User: One histidine in this nanobody's third loop, CDR3, seems to hold an acidic residue of the target. Before I ask about it, here are the two chains, each numbered sequentially from its first residue.

Target, a bacterial DUF779 domain-containing protein: MIKRIIATEKALAVLSQLQAKHGSLMVYQSGGCCEGSAPLCLPQGELFIGDNDICLGSLLNQQIPFYIGKAQFEYWQYTQLILDVIDGNNGTFSLEQADNLCFVTRSRLFTDEELTQLEPLQTIIS

Starting nanobody: QVQLQESGGGLVQPGGSLRLSCAASGSTDLIEFRGWYRQVPGKERELVATIAITGRTKFADSARGRFTISRGNAKNTVYLQMNNLKPEDTAVYYCWSMIHYYGLHETWGQGTQVTVSS

Predicted structure:
Amino acid sequence: MIKRIIATEKALAVLSQLQAKHGSLMVYQSGGCCEGSAPLCLPQGELFIGDNDICLGSLLNQQIPFYIGKAQFEYWQYTQLILDVIDGNNGTFSLEQADNLCFVTRSRLFTDEELTQLEPLQTIIS
Amino acid sequence: QVQLQESGGGLVQPGGSLRLSCAASGSTDLIEFRGWYRQVPGKERELVATIAITGRTKFADSARGRFTISRGNAKNTVYLQMNNLKPEDTAVYYCWSMIHYYGLHETWGQGTQVTVSS
Repeated sequence: MIKRIIATEKALAVLSQLQAKHGSLMVYQSGGCCEGSAPLCLPQGELFIGDNDICLGSLLNQQIPFYIGKAQFEYWQYTQLILDVIDGNNGTFSLEQADNLCFVTRSRLFTDEELTQLEPLQTIIS
Repeated sequence: QVQLQESGGGLVQPGGSLRLSCAASGSTDLIEFRGWYRQVPGKERELVATIAITGRTKFADSARGRFTISRGNAKNTVYLQMNNLKPEDTAVYYCWSMIHYYGLHETWGQGTQVTVSS
């Protein structure tokens, strides 16, 4: 099974540190025009997830769900998203910003073969 | 379809205080986060403070301990109380919100000038 969302080793380490500080986390891929398409790491429960959101999968041994809006998923469904982290501050309220770090989302197209082997999307019950 | 209107900016002496207000109108039930950013000419906008719908707040290091963020009773207005102002706080302050409508999207006010004279 091919995962729709993965993370670099560096991003996983930062997520683990943030989880230790803040408890349960979530990540939401923003579609806002001024922040662009940026990932936002938030405490679990700060954002209500409903019928217009898609869970792409979970990170850090299935502990941290990664979400995207339905409209944005129509654009991204043929790509693997890769959560990475870089030094610096992009001016968002994402939790890693306090440590002068910035999560970023990289992407690659799935091959035709990979598209037949994708993990099923999780159902979100609101 | 959220509109934001700032007020409360102005000129103040070092050590003084100002209270900024931001009224939201339109589809305000979609707002998940409110906050304030500021911009000095020639520099990028920087975060000052945010407040989530849950009441959880976050502050930039430069604002921590001096500024507070709060909501009015109806939650359509957010306030930034700025105390012990310094010349380096001089900037245009922008009201900001994040709405949840088929994803997360930002909305900005037009900005209000805060000037701390030395």

What does that histidine do?

Model: It is the binder's H100. Its side chain hydrogen-bonds to the target's D53 and to the backbone of the target's F48, and it packs against the target's L47. Around it, the binder's F33 and W96 meet the target's F93, while the binder's R56 lies against the target's E46. All of this is computed: the structures are models, and every verdict below is a prediction drawn from a modelled interface score, not a measurement.

User: Start with CDR2. R56 packs on the target's E46, and T54 lightly touches G45 and E46. Were the binder to carry T to E at position 54 and R to Y at position 56, how would it fare against the target relative to the best design so far?

Model: Likely worse, by prediction, so the starting design stands. Neither new side chain is placed with confidence. One inference is charge: the pair removes a positive residue beside the target's acidic E46 and adds a negative one. This step can't separate the two.

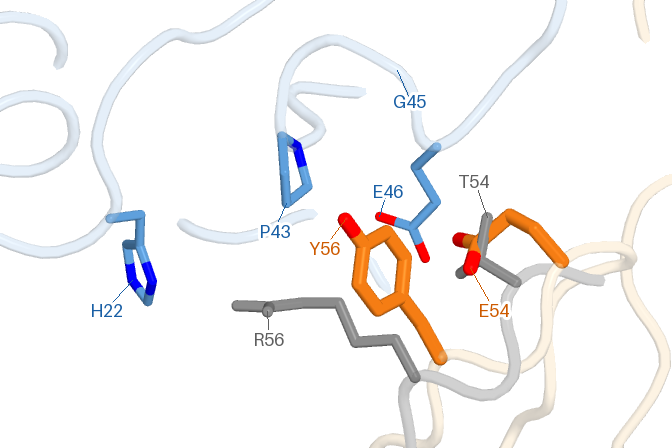
R to Y at position 56, with T to E at position 54: old side chain gray, new one orange, target residues H22, P43, G45 and E46 blue. Each close-up shows one of several predicted models, with close polar atoms joined by dashes; the discussion ignores those that don't recur across predictions.

User: Then take R to L at position 56 alone, removing the arginine that packs on E46. Is that a favourable change for binding the target?

Model: No, it is predicted to be unfavourable, and the starting design is kept. The model gives L56 no reliable position. Leucine has no charge to offer E46, which probably matters here.

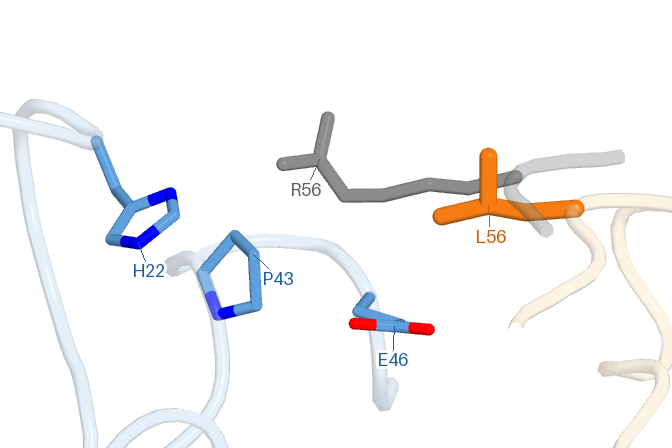
R to L at position 56, with target residues H22, P43 and E46.

User: Now two loops at once: F to M at position 33 in CDR1, where the phenylalanine packs on the target's L42 and F93, and G to Y at position 103 in CDR3, where the glycine grazes Y28 and G69. Describe the binding consequence.

Model: Decline, as predicted; neither replacement is carried forward. Both new residues lack a dependable pose. Methionine is greasy but not aromatic, and tyrosine is far bulkier than glycine; either could be the cause, and the step doesn't say which.

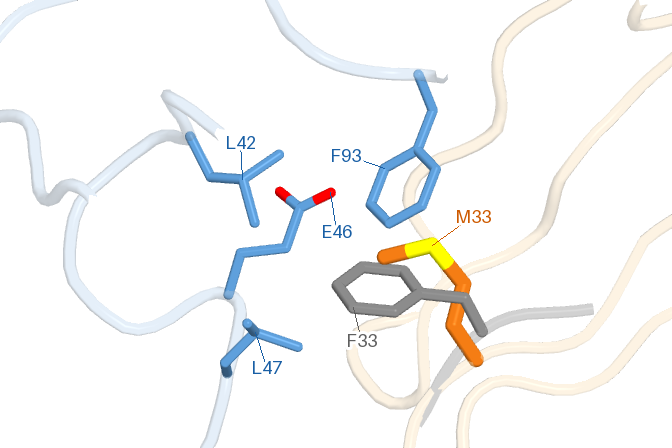
F to M at position 33, with target residues L42, E46, L47 and F93.

User: Back to R56 and its packing on E46. Were the binder to carry R to A at position 56, how would it compare with the best design so far?

Model: Likely worse, the prediction says, so R56 stays. A56 has no trusted placement. Alanine is small as well as neutral, so both reach and charge are lost, in keeping with the leucine result.

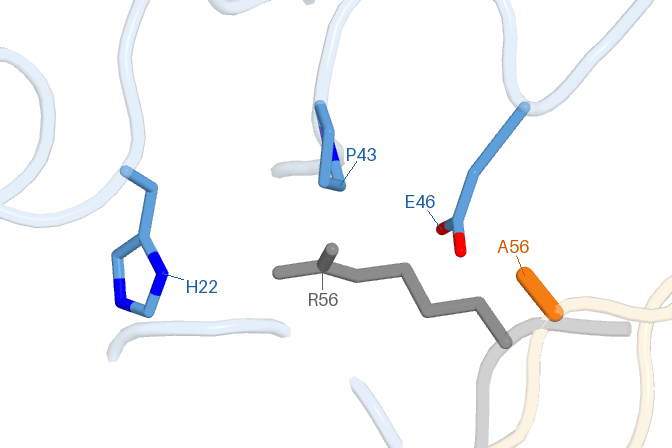
R to A at position 56, with target residues H22, P43 and E46.

User: Could you say whether G to P at position 103, by itself, is favourable? The glycine there makes only slight contact with Y28 and G69.

Model: No, unfavourable by prediction, and G103 is retained. The pose of P103 is uncertain. Proline is bulkier and stiffer than glycine, so this spot may need something small and flexible.

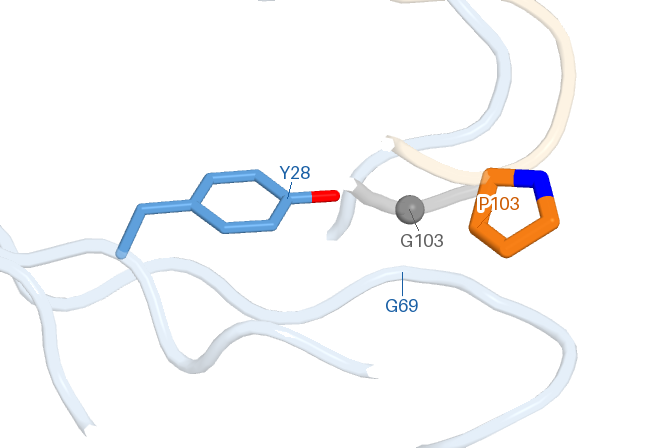
G to P at position 103, with target residues Y28 and G69.

User: Now the histidine itself. Take H to Y at position 100, giving up a residue that packs on L47 and bonds to D53 and the F48 backbone, together with T to N at position 50, where the threonine brushes F93. A verdict on the consequence?

Model: Decline, and a large one in the prediction. The starting design remains the best so far. Neither new residue is confidently placed. Tyrosine is polar but larger than histidine, so it may not fit the same role, though the change at position 50 could contribute.

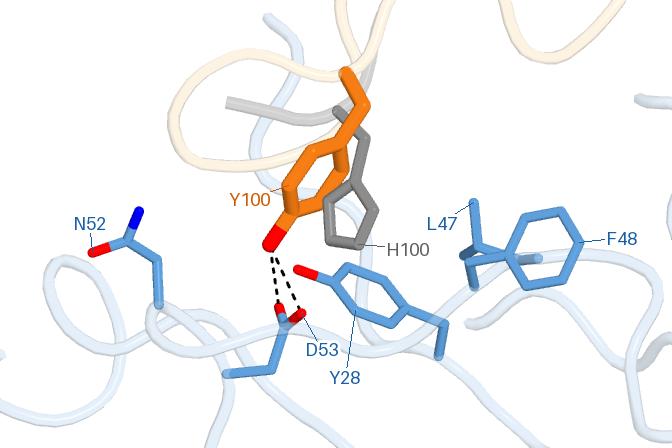
H to Y at position 100, with target residues Y28, L47, F48, N52 and D53.

User: Suppose the binder carries F to P at position 33, replacing the ring that packs on L42 and F93, and T to S at position 54, beside G45 and E46. How would it fare?

Model: Likely far worse, according to the prediction, and both replacements are dropped. The model is unsure where either new side chain goes. Proline lacks the aromatic ring that F33 sets against greasy target residues, a plausible cause, but the two changes were not tested apart.

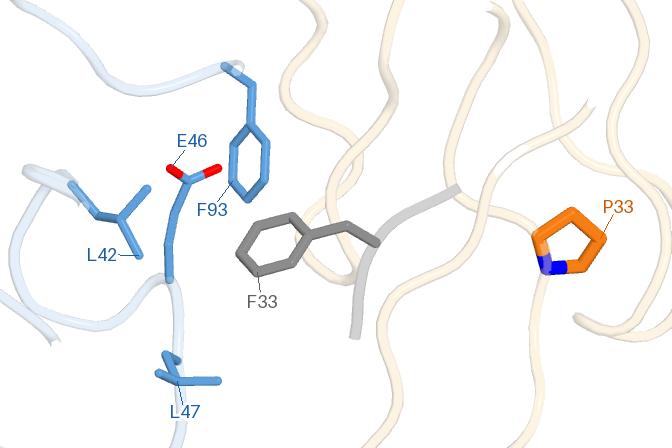
F to P at position 33, laid onto the earlier design's pose, with target residues L42, E46, L47 and F93.

User: Near the end of CDR3, H105 packs on the target's G31 and G32 and hydrogen-bonds to the G31 backbone. Is H to Q at position 105 favourable?

Model: Neutral: it is predicted to be neither favourable nor harmful, and the starting design is kept. Q105 holds no lasting contact with the target. Losing H105's contacts at so little cost suggests that they add little.

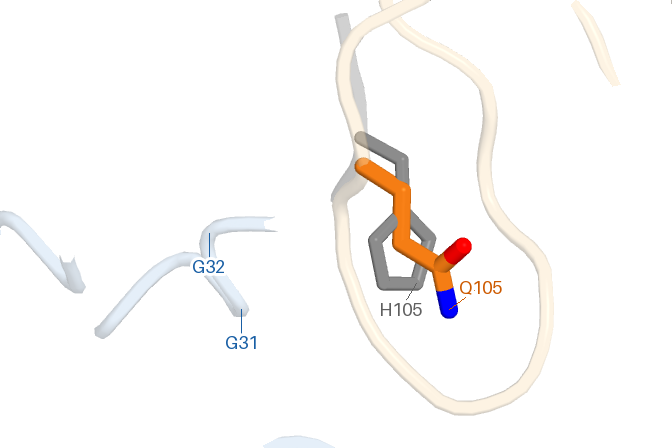
H to Q at position 105, with target residues G31 and G32.

User: Next, E to D at position 32, where the glutamate packs on the target's L47, along with R to D at position 56, where the arginine packs on E46. In one word?

Model: Decline, by prediction; neither is carried forward. Both aspartates lack a firm pose. D56 would set a negative charge near the negative E46, a likely source of repulsion, but the part played by position 32 stays unknown.

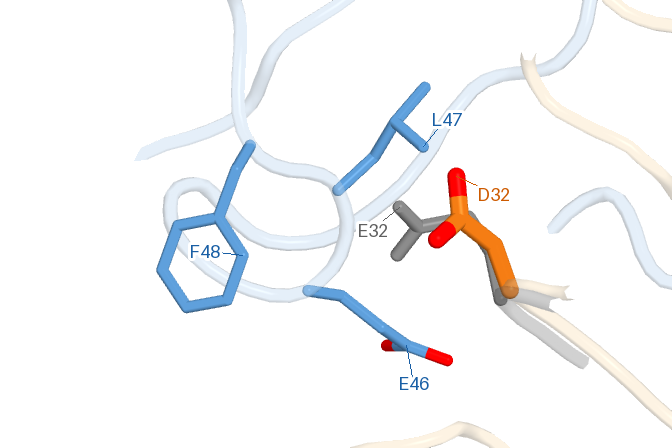
E to D at position 32, with target residues E46, L47 and F48.

User: Return to H100, with its packing on L47 and its hydrogen bonds to D53 and the F48 backbone. Were the binder to carry only H to F at position 100, how would it fare relative to the best design so far?

Model: Likely far worse, as modelled, so H100 stays. F100 has no confident position. Phenylalanine keeps a ring but cannot make a side-chain hydrogen bond, which suggests that the histidine's polar contacts matter.

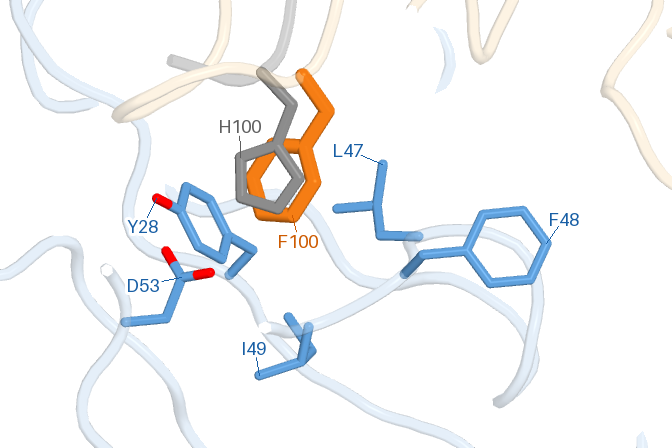
H to F at position 100, with target residues Y28, L47, F48, I49 and D53.

User: What about R to L at position 56 combined with E to D at position 106? R56 packs on E46, while E106 has no steady contact with the target. Is the pair favourable?

Model: No, the pair is predicted to be unfavourable, and the starting design holds. Neither new residue is placed reliably. Leucine at 56 was also predicted worse alone, so the lost charge probably matters again, and D106 does not rescue it.

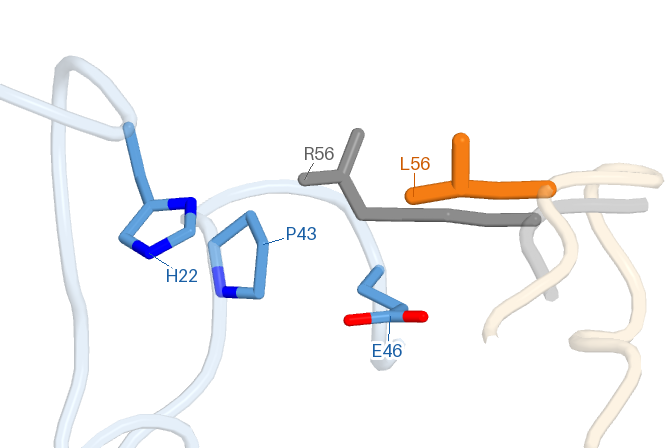
R to L at position 56, tried with E to D at position 106, with target residues H22, P43 and E46.

User: L104 packs on the target's Y28, S30 and L47 and pairs backbone to backbone with G31. What is the consequence of L to D at position 104?

Model: None: the prediction is about level, and L104 is kept. D104 packs on C33 instead. Elsewhere, the binder's L30 and E32 gain contacts with F48 and E46, while Y37, K58 and Y102 lose some of theirs. Those gains may offset the losses.

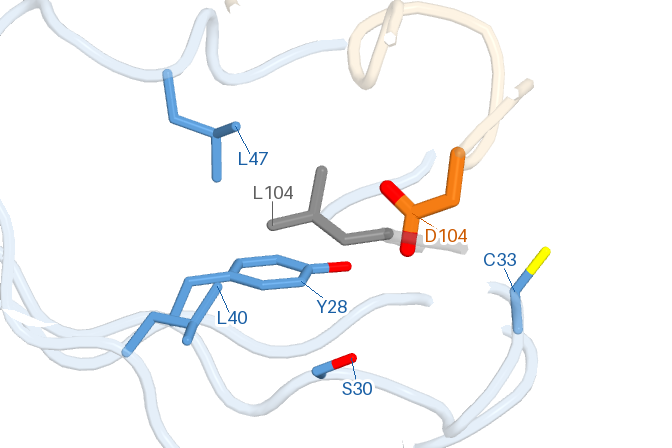
L to D at position 104, with target residues Y28, S30, C33, L40 and L47.

User: Try E to R at position 32, where the glutamate packs on L47, with Y to D at position 102, where the tyrosine packs on N52. How would the binder fare?

Model: Likely far better, by prediction, so both replacements are carried forward in a new best design. R32 still packs on L47. D102 packs on N52 and A71 and hydrogen-bonds to the backbone of K70 and A71. T54 also gains a hydrogen bond to E46, though H105 and L104 lose contacts with G31. An acidic residue near the basic K70 is plausible chemistry, but the pair shares the credit.

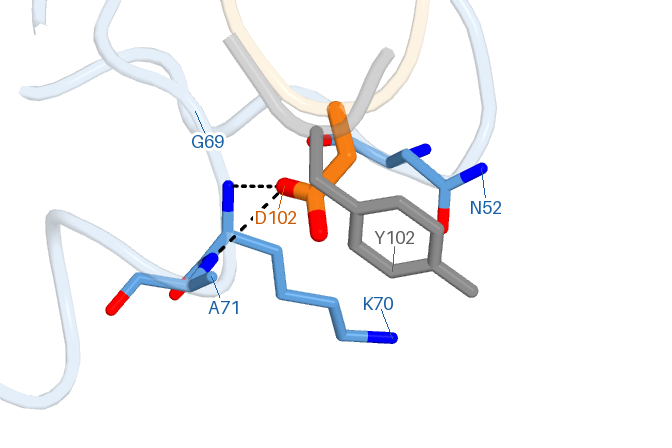
Y to D at position 102, with target residues N52, G69, K70 and A71.

User: Building on that design, is K to N at position 58 favourable? The lysine packs on the target's F93.

Model: Yes, favourable by prediction, and N58 joins R32 and D102 in the best design so far. The contacts don't readily explain it: N58 only skims F93, and R56 gives up its packing on E46 while keeping a salt bridge to it. M98 does gain packing on L40.

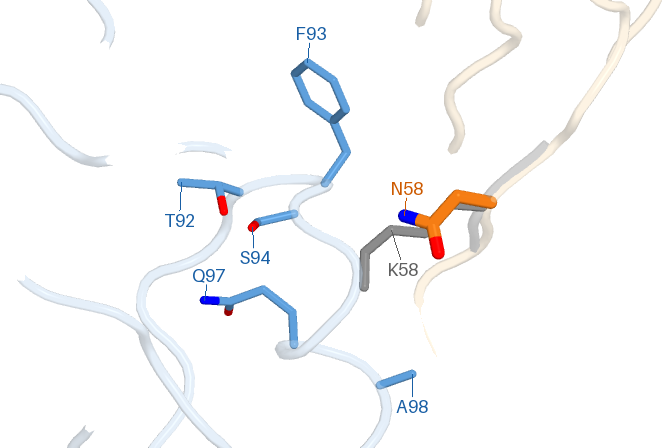
K to N at position 58, with target residues T92, F93, S94, Q97 and A98.

User: In this design F33 packs on L42, E46, L47 and F93, and R56 packs on P43 and forms that salt bridge with E46. Give me a verdict on F to N at position 33 with R to L at position 56.

Model: Decline, and a large one as predicted; both replacements are left out. Neither new side chain has a settled pose. The pair swaps a greasy ring for a small polar group and removes the charge facing E46, so either loss, or both, could be responsible.

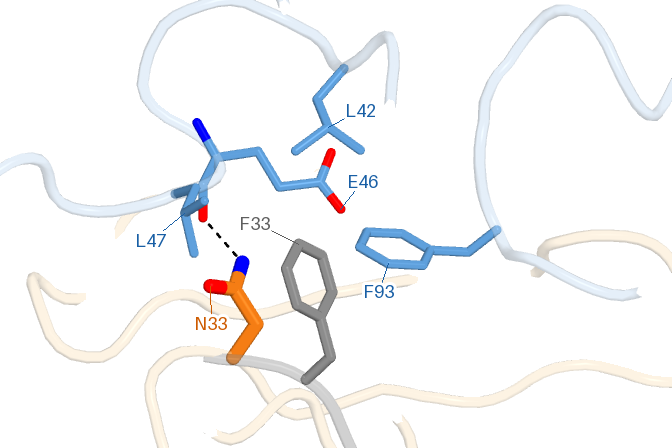
F to N at position 33, with target residues L42, E46, L47 and F93.

User: Which design is best overall, then?

Model: The one carrying R32, N58 and D102, predicted to be far better than the start, with moderate confidence in its modelled interface. Whether it really binds is unknown.

Best design: QVQLQESGGGLVQPGGSLRLSCAASGSTDLIRFRGWYRQVPGKERELVATIAITGRTNFADSARGRFTISRGNAKNTVYLQMNNLKPEDTAVYYCWSMIHYDGLHETWGQGTQVTVSS

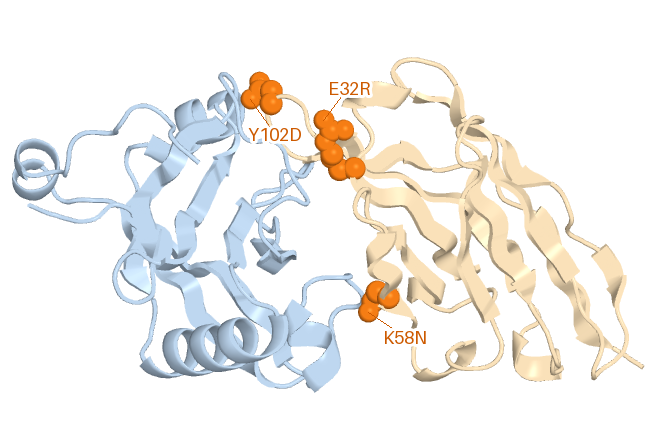
The whole final complex, target pale blue and binder pale orange, with the side chains that differ from the start as orange spheres.

User: So what does this target want from a binder?

Model: The predictions favor a polar residue at the centre, a greasy patch beside it and matched charges around them. At position 100, keep histidine: it bonds to D53 and the F48 backbone, and phenylalanine alone was predicted far worse. At position 56, keep a positive charge for E46; leucine and alanine each fell short alone, and tyrosine and aspartate did so in pairs. At position 33, an aromatic ring suits L42, L47 and F93. Methionine, proline and asparagine all fared worse there, though always alongside another change. W96 and M98 add to the packing on F93.

At position 103, keep glycine and avoid bulk: proline lost out alone, tyrosine in a pair. Aspartate at 102, near K70, and arginine at 32, on L47 and F48, are favored together, with their separate shares unknown. Asparagine at 58 is favored too, for reasons the contacts leave open. Positions 104 and 105 looked more forgiving in the starting design, where one replacement at each changed little.